# A minibinder for a Shewanella DUF2726 protein

A phenylalanine on a helix, neighboured by both nonpolar and acidic side chains, marks the modelled binding site on the DUF2726 domain-containing protein from Shewanella. All structures and binding effects described here are computed, not measured.

Target sequence: MVDATVSIKPHLLDKESMHFLKSLKSIASNRYDVLYGASLVNVVDIDDSIKNHEEVQDFMEHCHLDYVVVDNESSAVKLVVSDPDASSDEQMKFVEKCLDYIGVQFIKLDKDKHCDEALLRNALAA

Starting binder, 71 residues: SEEELEELLRRMARERMSEEEYRRLEEEYKFLFILGYYILLRKRKELTEEEIVESIERIVEMMQEEIRRNQ

Predicted structure:
């Protein structure tokens, strides 16, 4: 047996991302929870026969959403906030089209991993 | 170009699908087409022209199978 070589990454999120996460949680307050690390397949329901195609699996599983804001009571998705650098440009454009199609609000972070706090508050007030 | 890839995908879909299947692709399966298109758009960065055509054929076949499954 070859012993598995595994070690913990020193950081799950860099400092800028942790700062944004804390800000987002503060805005979400007691009404919403913020989940990190979801992909598009965790939020949308796609026919299993489509997901079984290798090319679809490879593409969809790497459509990263980063931050998913869910209603505490219903568990319904309220808002998605993504770092546009987390996925390819094509995957990010697909995420945007998909979320627009199903009616989920989508906000992309700027290159410094920030976005306007008023934009976030408005998205959650709707 | 991105437009050329989309046109090629549509042309190859028309060639493989019946008129009714293609009508359903355009009217009832827009999301499936968009998915196929963005998969190809991402992959073509690493493919030759021949490999792109082969990938389009696989995507068209996938779309046709899904349309037929729901008839």
């Amino acid at each position: 047996m070859v012993d598995a070589t595994v070690s913990i990454k020193p950081h799950l999120l860099d400092k800028e991302s942790m700062h944004f996460l804390k800000s987002l949680k503060s805005i979400a307050s007691n009404r919403y929870d913020v989940l990190y690390g979801a992909s598009l397949v965790n939020v949308v329901d796609i026919d299993d026969s489509i997901k079984n195609h290798e090319e679809v699996q490879d593409f969809m599983e790497h459509c990263h959403l980063d931050y998913v804001v869910v209603d505490n009571e219903s568990s319904a998705v309220k808002l998605v906030v993504s770092d546009p650098d987390a996925s390819s440009d094509e995957q990010m454009k697909f995420v945007e089209k998909c979320l627009d199609y199903i009616g989920v609000q989508f906000i992309k972070l700027d290159k410094d991993k920030h976005c306007d706090e008023a934009l976030l508050r408005n998205a959650l007030a709707a | 170009s991105e437009e050329e890839l989309e046109e090629l995908l549509r042309r190859m879909a028309r060639e493989r699908m019946s008129e009714e299947e293609y009508r359903r692709l355009e009217e009832e399966y827009k999301f499936l087409f968009i998915l196929g298109y963005y998969i190809l758009l991402r992959k073509r960065k690493e493919l030759t022209e021949e490999e792109i055509v082969e990938s389009i054929e696989r995507i068209v076949e996938m779309m046709q199978e899904e349309i037929r499954r729901n008839q």

That phenylalanine is target F59. Binder helix 3 meets it with L35, Y38, I39 and R42, and also lies against a second target helix bearing E90, F94 and K97. Binder helix 4 reaches target S49, I50, H53 and E55.

Every mutation is in the binder. Each trial is compared with the parent, the best design so far, and its mutations are carried forward only where stated.

## Helix 3 and the surface around target F59

Trial 1 combines F31A, L35I and I39P and is predicted to be very harmful. In the parent, F31 touches target C98, while L35 and I39 both cover target V56 and F59. The variant has no reliable placement on the target. Proline may disrupt helix 3, although the small alanine and the differently branched isoleucine could also spoil the fit.

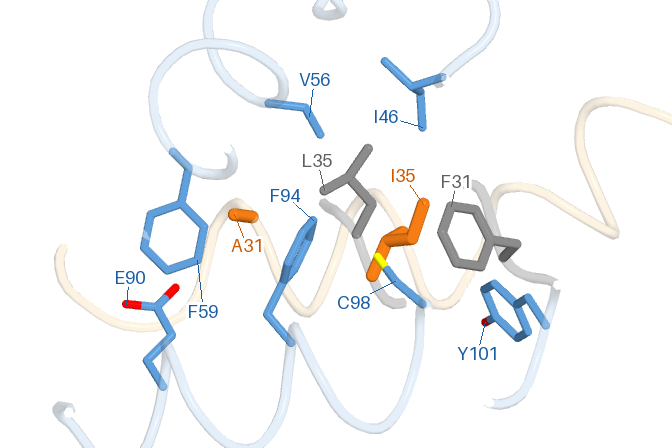
L35I and F31A near target V56, F59, F94 and C98, with old side chains in gray, new ones in orange and target residues in blue. Throughout, dashed lines are the polar contacts of just the one model drawn; the discussion ignores those that don't recur across predictions.

Y38R and I39S, in trial 2, are also predicted to be very harmful. The parent's Y38 lies among target F59, E90, K93, F94 and K97, and no dependable complex emerges for the variant. Arginine would bring positive charge near the lysines, and serine would remove nonpolar cover from target V56.

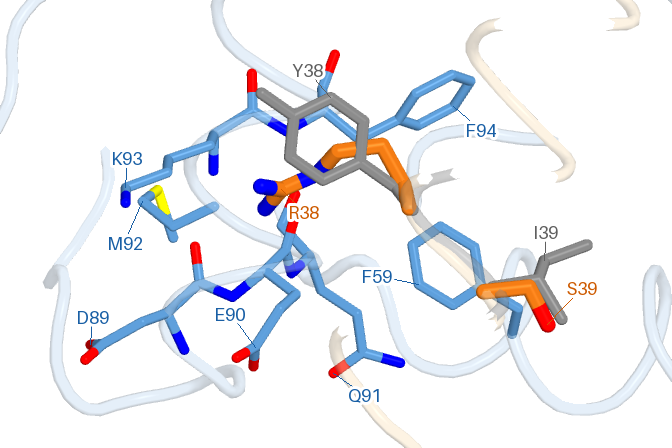
Y38R and I39S, overlaid on the parent's pose, near target F59, E90, K93 and F94.

In trial 3, K43Y with I59H is predicted to be harmful. Position 43 trades its salt bridge to target E55 for a hydrogen bond to D58 and contact with F59, while H59 on binder helix 4 hydrogen-bonds to E55. Binder R42 also loses its salt bridge to target D58, so the new contacts may not repay the lost charge pairs.

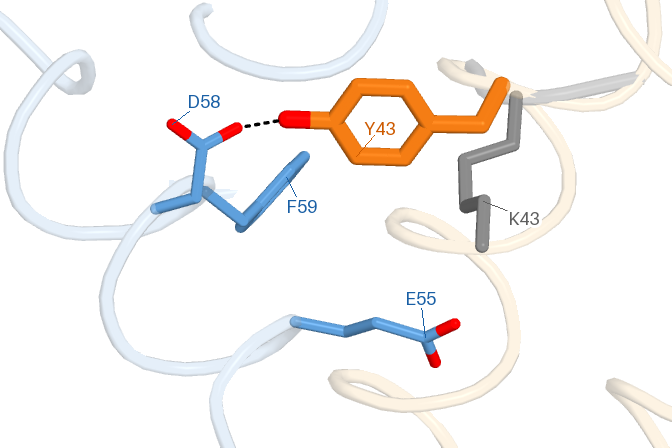
K43Y beside target E55, D58 and F59.

Trial 4 pairs L32W with R58H, a combination predicted to be very harmful. In the parent, L32 rests against target I50 and R58 forms a salt bridge with target E55. The variant's position is uncertain, but tryptophan may be too bulky, and a mostly neutral histidine would poorly replace arginine's charge.

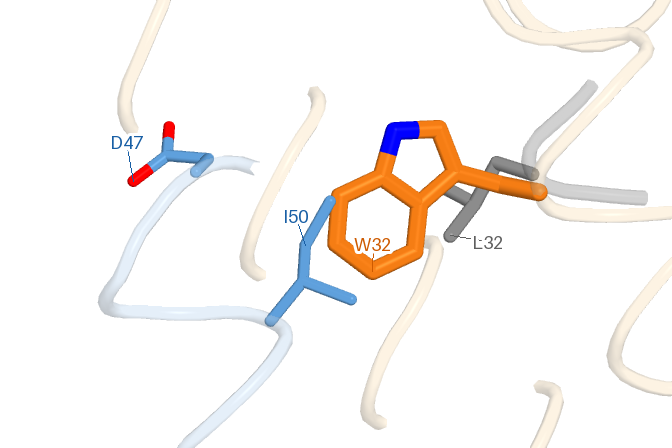
L32W, overlaid on the parent's pose, near target D47 and I50.

F31L and R42W, in trial 5, are predicted to be helpful. L31 retains contact with target C98 and adds Y101. W42 gives up the salt bridge to target D58 and the contact with Q91, lying instead against D58, F59 and E90, while binder E65 gains a hydrogen bond to target H53. The broad indole ring may cover this patch better, though neither mutation is tested alone. Both enter the parent.

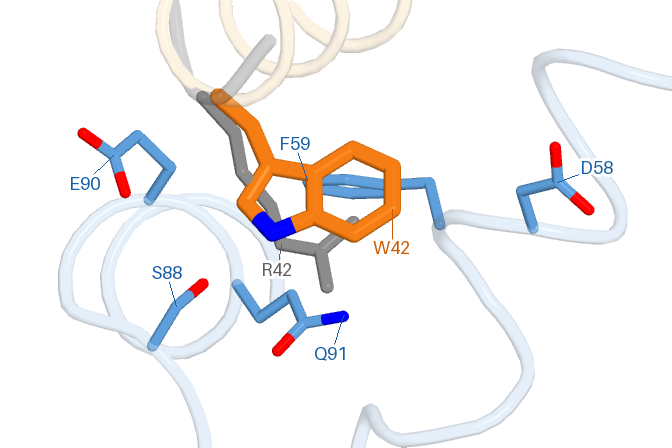
R42W among target D58, F59, S88, E90 and Q91.

## Contacts with target I50, H53 and F94

Trial 6 introduces L32R and S55T and is predicted to be very harmful. Binder S55 has no persistent target contact in the parent, whereas L32 meets target I50. Placing a charge against that nonpolar side chain is the likelier problem, but there is no trustworthy model of the complex to confirm it.

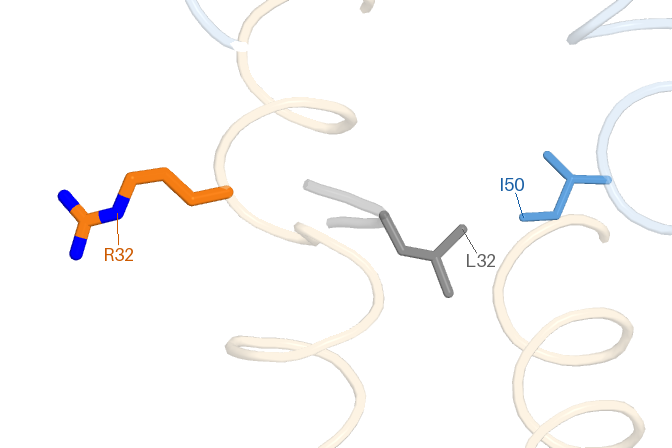
L32R, overlaid on the parent's pose, beside target I50.

For Y38F with M62I, trial 7, the predicted effect is again very harmful. The variant finds no well-defined binding position. Phenylalanine removes only the hydroxyl of Y38, which may matter near target E90 and K93. Isoleucine on helix 4 may also lack the flexible reach that brings M62 to target I50 and H53.

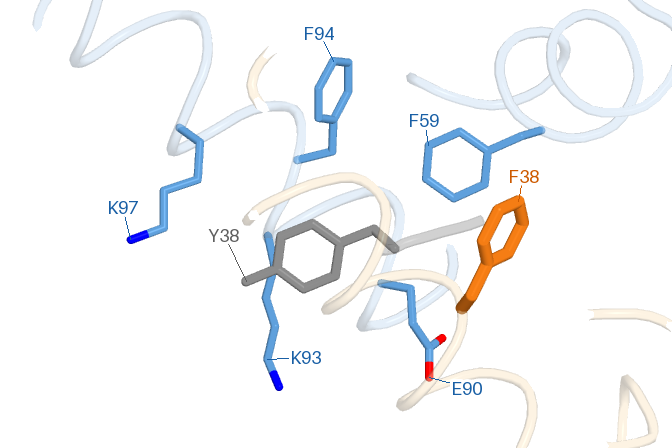
Y38F, overlaid on the parent's pose, among target F59, E90, K93 and F94.

Trial 8, W42Q with M62N, is predicted to be harmful. Q42 still touches target F59 and E90 and hydrogen-bonds to S88, but leaves D58. N62 loses target I50 and hydrogen-bonds to H53, which no longer bonds to binder E65. The new polar contacts seem a poor exchange for larger nonpolar surfaces.

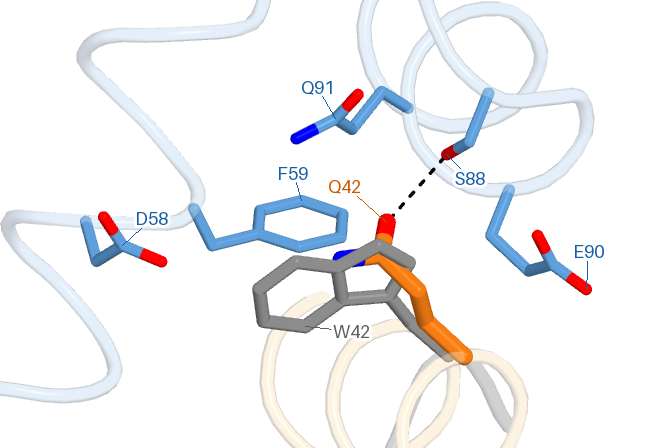
W42Q near target D58, F59, S88 and E90.

I34Y and S55R together, in trial 9, are predicted to be very harmful. The parent's I34 lies against target F94 and K97, where tyrosine could be too large, while binder S55 has no lasting partner. The variant cannot be placed reliably, leaving the cause unresolved.

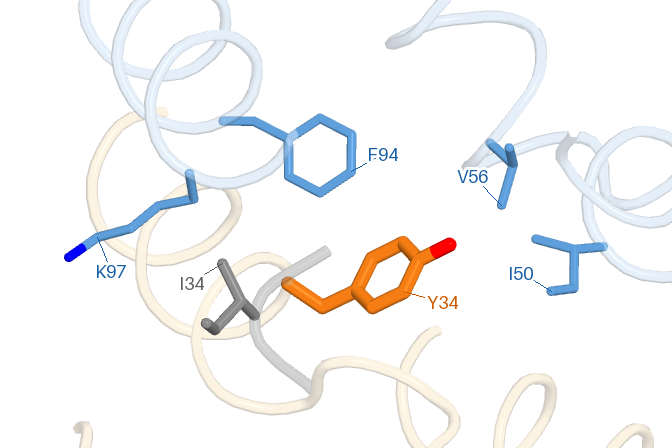
I34Y, overlaid on the parent's pose, with target I50, V56, F94 and K97.

## The polar rim and the middle of helix 3

Trial 10 makes L41I, E66D and R69K, which are predicted to be harmless but bring no clear gain. I41 keeps the contact with target E90, and D66 keeps both the hydrogen bond to target S49 and the like-charge approach to D47. K69 touches S49 without arginine's hydrogen bond, while binder N70 gains one to D47. The chemistry changes little, and the parent stays.

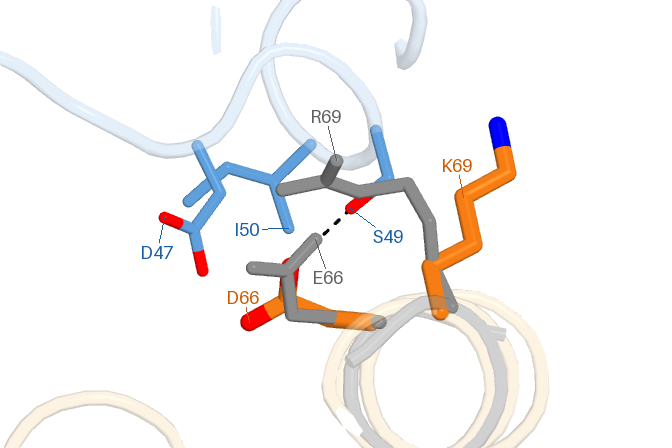
E66D and R69K beside target D47, S49 and I50.

In trial 11, Y38V and K45R are predicted to be harmful. Valine still meets target F59 and F94 but no longer reaches E90, K93 or K97. R45 keeps lysine's charge yet loses the salt bridge to target E90. Either loss could account for the result.

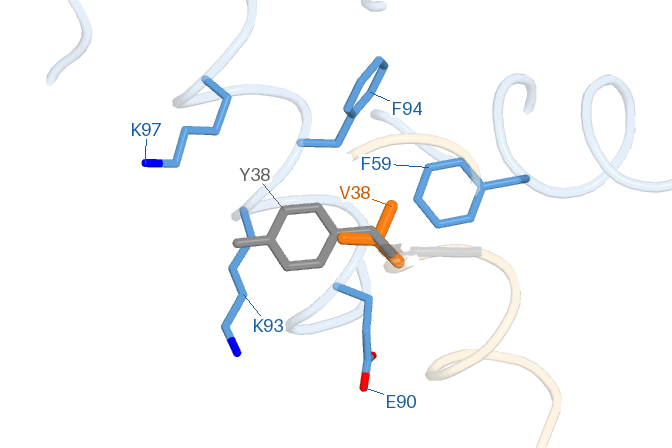
Y38V among target F59, E90, K93, F94 and K97.

Y38H with M62T, trial 12, is predicted to be very harmful. No credible bound arrangement results. Both replacements are smaller and more polar, which plausibly weakens the cover that Y38 gives target F59 and F94 and that M62 gives target I50 and H53.

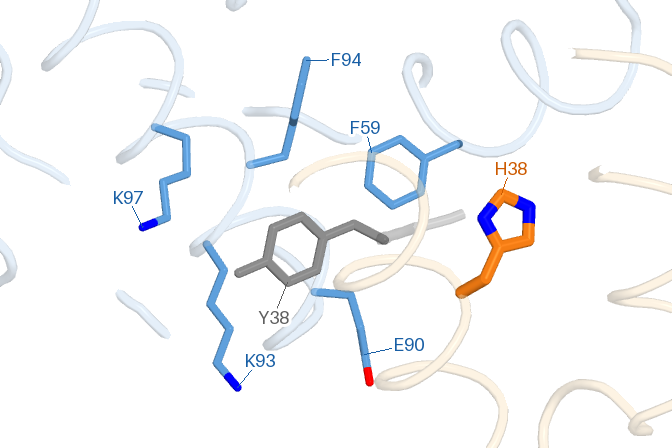
Y38H, overlaid on the parent's pose, near target F59, E90 and F94.

Trial 13 brings I39V and I52R, and the pair is predicted to be helpful. V39 touches target E55, V56 and F59 just as isoleucine does, and position 52 has no stable target contact before or after. Binder L35 now reaches target M60, perhaps because the smaller valine lets helix 3 settle closer, but the contacts offer little further explanation. Both mutations are carried forward.

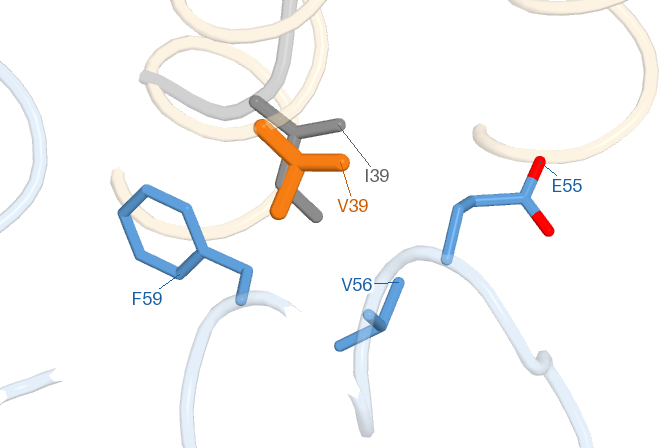
I39V beside target E55, V56 and F59.

L35D and E65W, in trial 14, are predicted to be very harmful. The parent's L35 sits in a hydrophobic patch of target V56, F59, M60 and F94, while E65 touches target S49 at the rim. The variant lacks a dependable placement. Burying aspartate's charge is probably costly, although the tryptophan may contribute.

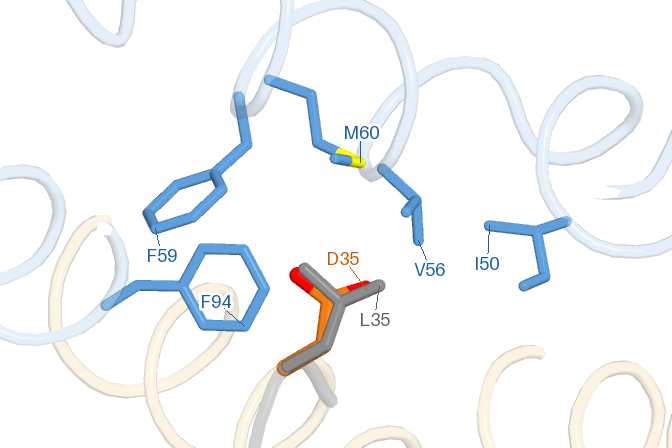
L35D, overlaid on the parent's pose, among target V56, F59, M60 and F94.

## Helix 4 and the target's charged side chains

Trial 15 combines E49P, Q64R and R69K and is predicted to be helpful. K69 turns a simple contact with target D47 into a salt bridge and hydrogen-bonds to target S49. Binder positions 49 and 64 remain without steady partners. Binder K43 and R58 gain salt bridges to target E55 and E54, respectively, and binder S55 hydrogen-bonds to E55, although binder L31 and V39 shed some contacts. Better charge pairing may explain the gain, but R69K also appears in the neutral trial 10 and cannot take sole credit. All three mutations join the parent.

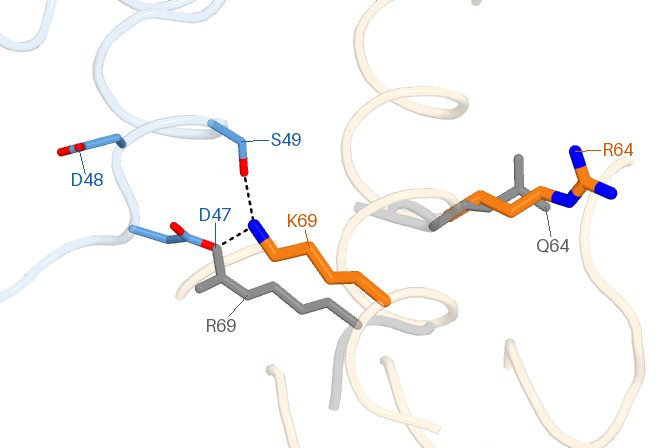
R69K and Q64R with target D47, D48 and S49.

In trial 16, L31T with E66D is predicted to be very harmful. T31 touches target F94 in place of K97 and Y101. D66 keeps glutamate's contacts, but the salt bridges from binder R58 to target E54 and binder K69 to target D47 disappear. Because E66D is tolerated in trial 10, suspicion falls on the smaller, polar threonine, though the parents differ.

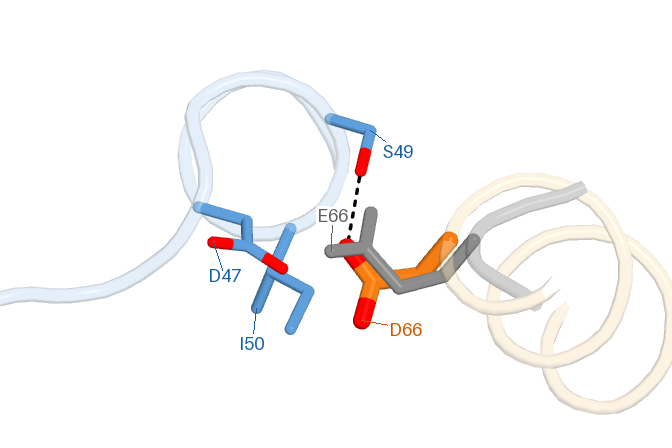
E66D beside target D47, S49 and I50.

Y38K and L41R, trial 17, are predicted to be very harmful. Both new side chains form salt bridges with target E90, but K38 loses tyrosine's contact with target F94 and sits near the like-charged K93. The binder shifts, and its R58 loses the salt bridge to target E54. Added charge pairs apparently cannot replace the original nonpolar fit.

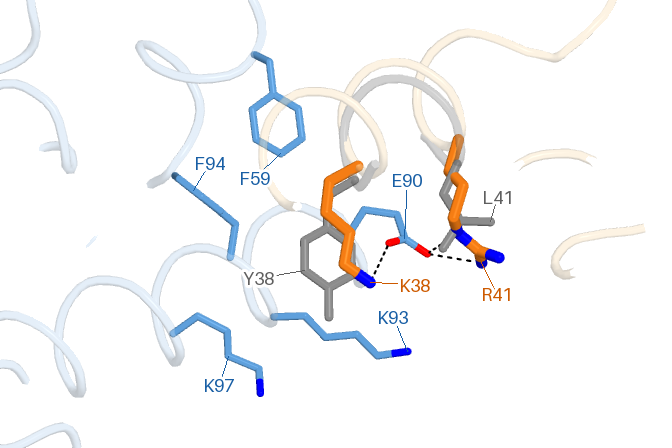
Y38K and L41R among target F59, E90, K93 and F94.

Trial 18, with I34Y, S55K and M62Q, is predicted to be very harmful. Y34 leans on target K97, which isoleucine only grazes, and K55 turns a hydrogen bond with target E55 into a salt bridge. However, Q62 keeps only target H53, losing I50 and V56. Binder V39 also leaves V56, and binder K43 and R58 lose salt bridges to target E55 and E54, respectively. These losses probably outweigh the additions.

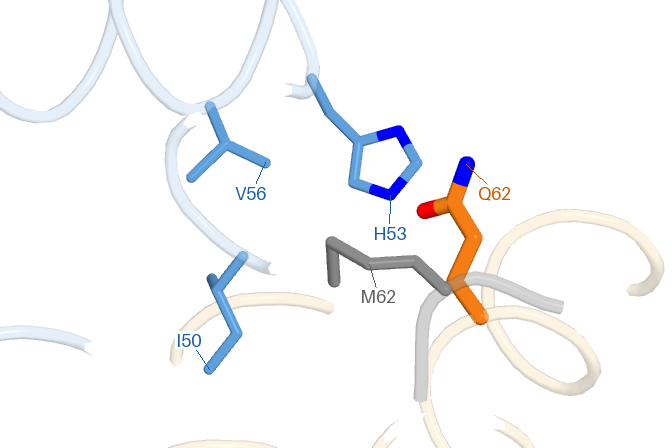
M62Q near target I50, H53 and V56.

## The interface as a whole

The best design comes from trial 15 and is predicted to be far better than the start. It carries F31L, I39V, R42W, E49P, I52R, Q64R and R69K, and its interface is modelled with confidence.

Final binder: SEEELEELLRRMARERMSEEEYRRLEEEYKLLFILGYYVLLWKRKELTPEERVESIERIVEMMREEIRKNQ

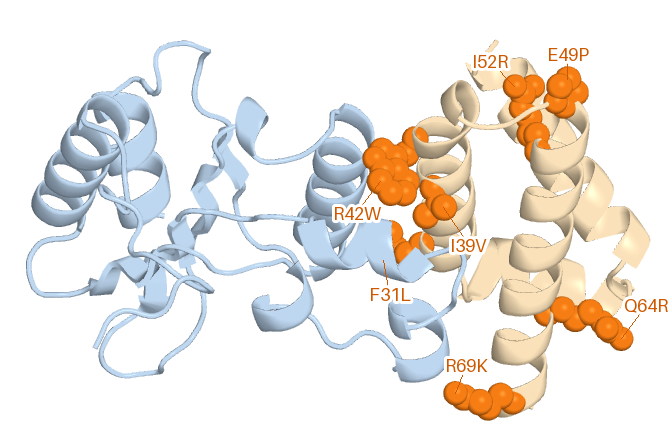
The final complex, with the target in pale blue, the binder in pale orange and side chains that differ from the start as orange spheres.

The predictions favor a nonpolar face on binder helix 3, with L35 in the patch of target V56, F59, M60 and F94, and a compact V39 alongside. Large aromatic side chains, Y38 and W42, suit the surface between target F59 and E90, and every variant that replaces Y38 fares worse. Nonpolar side chains are also favored on the flanks, where binder L31 meets target K97 and Y101, and binder L32 and the long, flexible M62 cover target I50.

Around this core, the predictions favor positive binder residues facing the target's acids: K43 at E55, R58 at E54 and E55, and K69 at D47. They disfavor proline within helix 3, tyrosine at binder position 34, bulky or charged replacements at 32, and polar contacts gained at the expense of nonpolar cover. Since every trial changes several residues, each single-position preference remains an inference.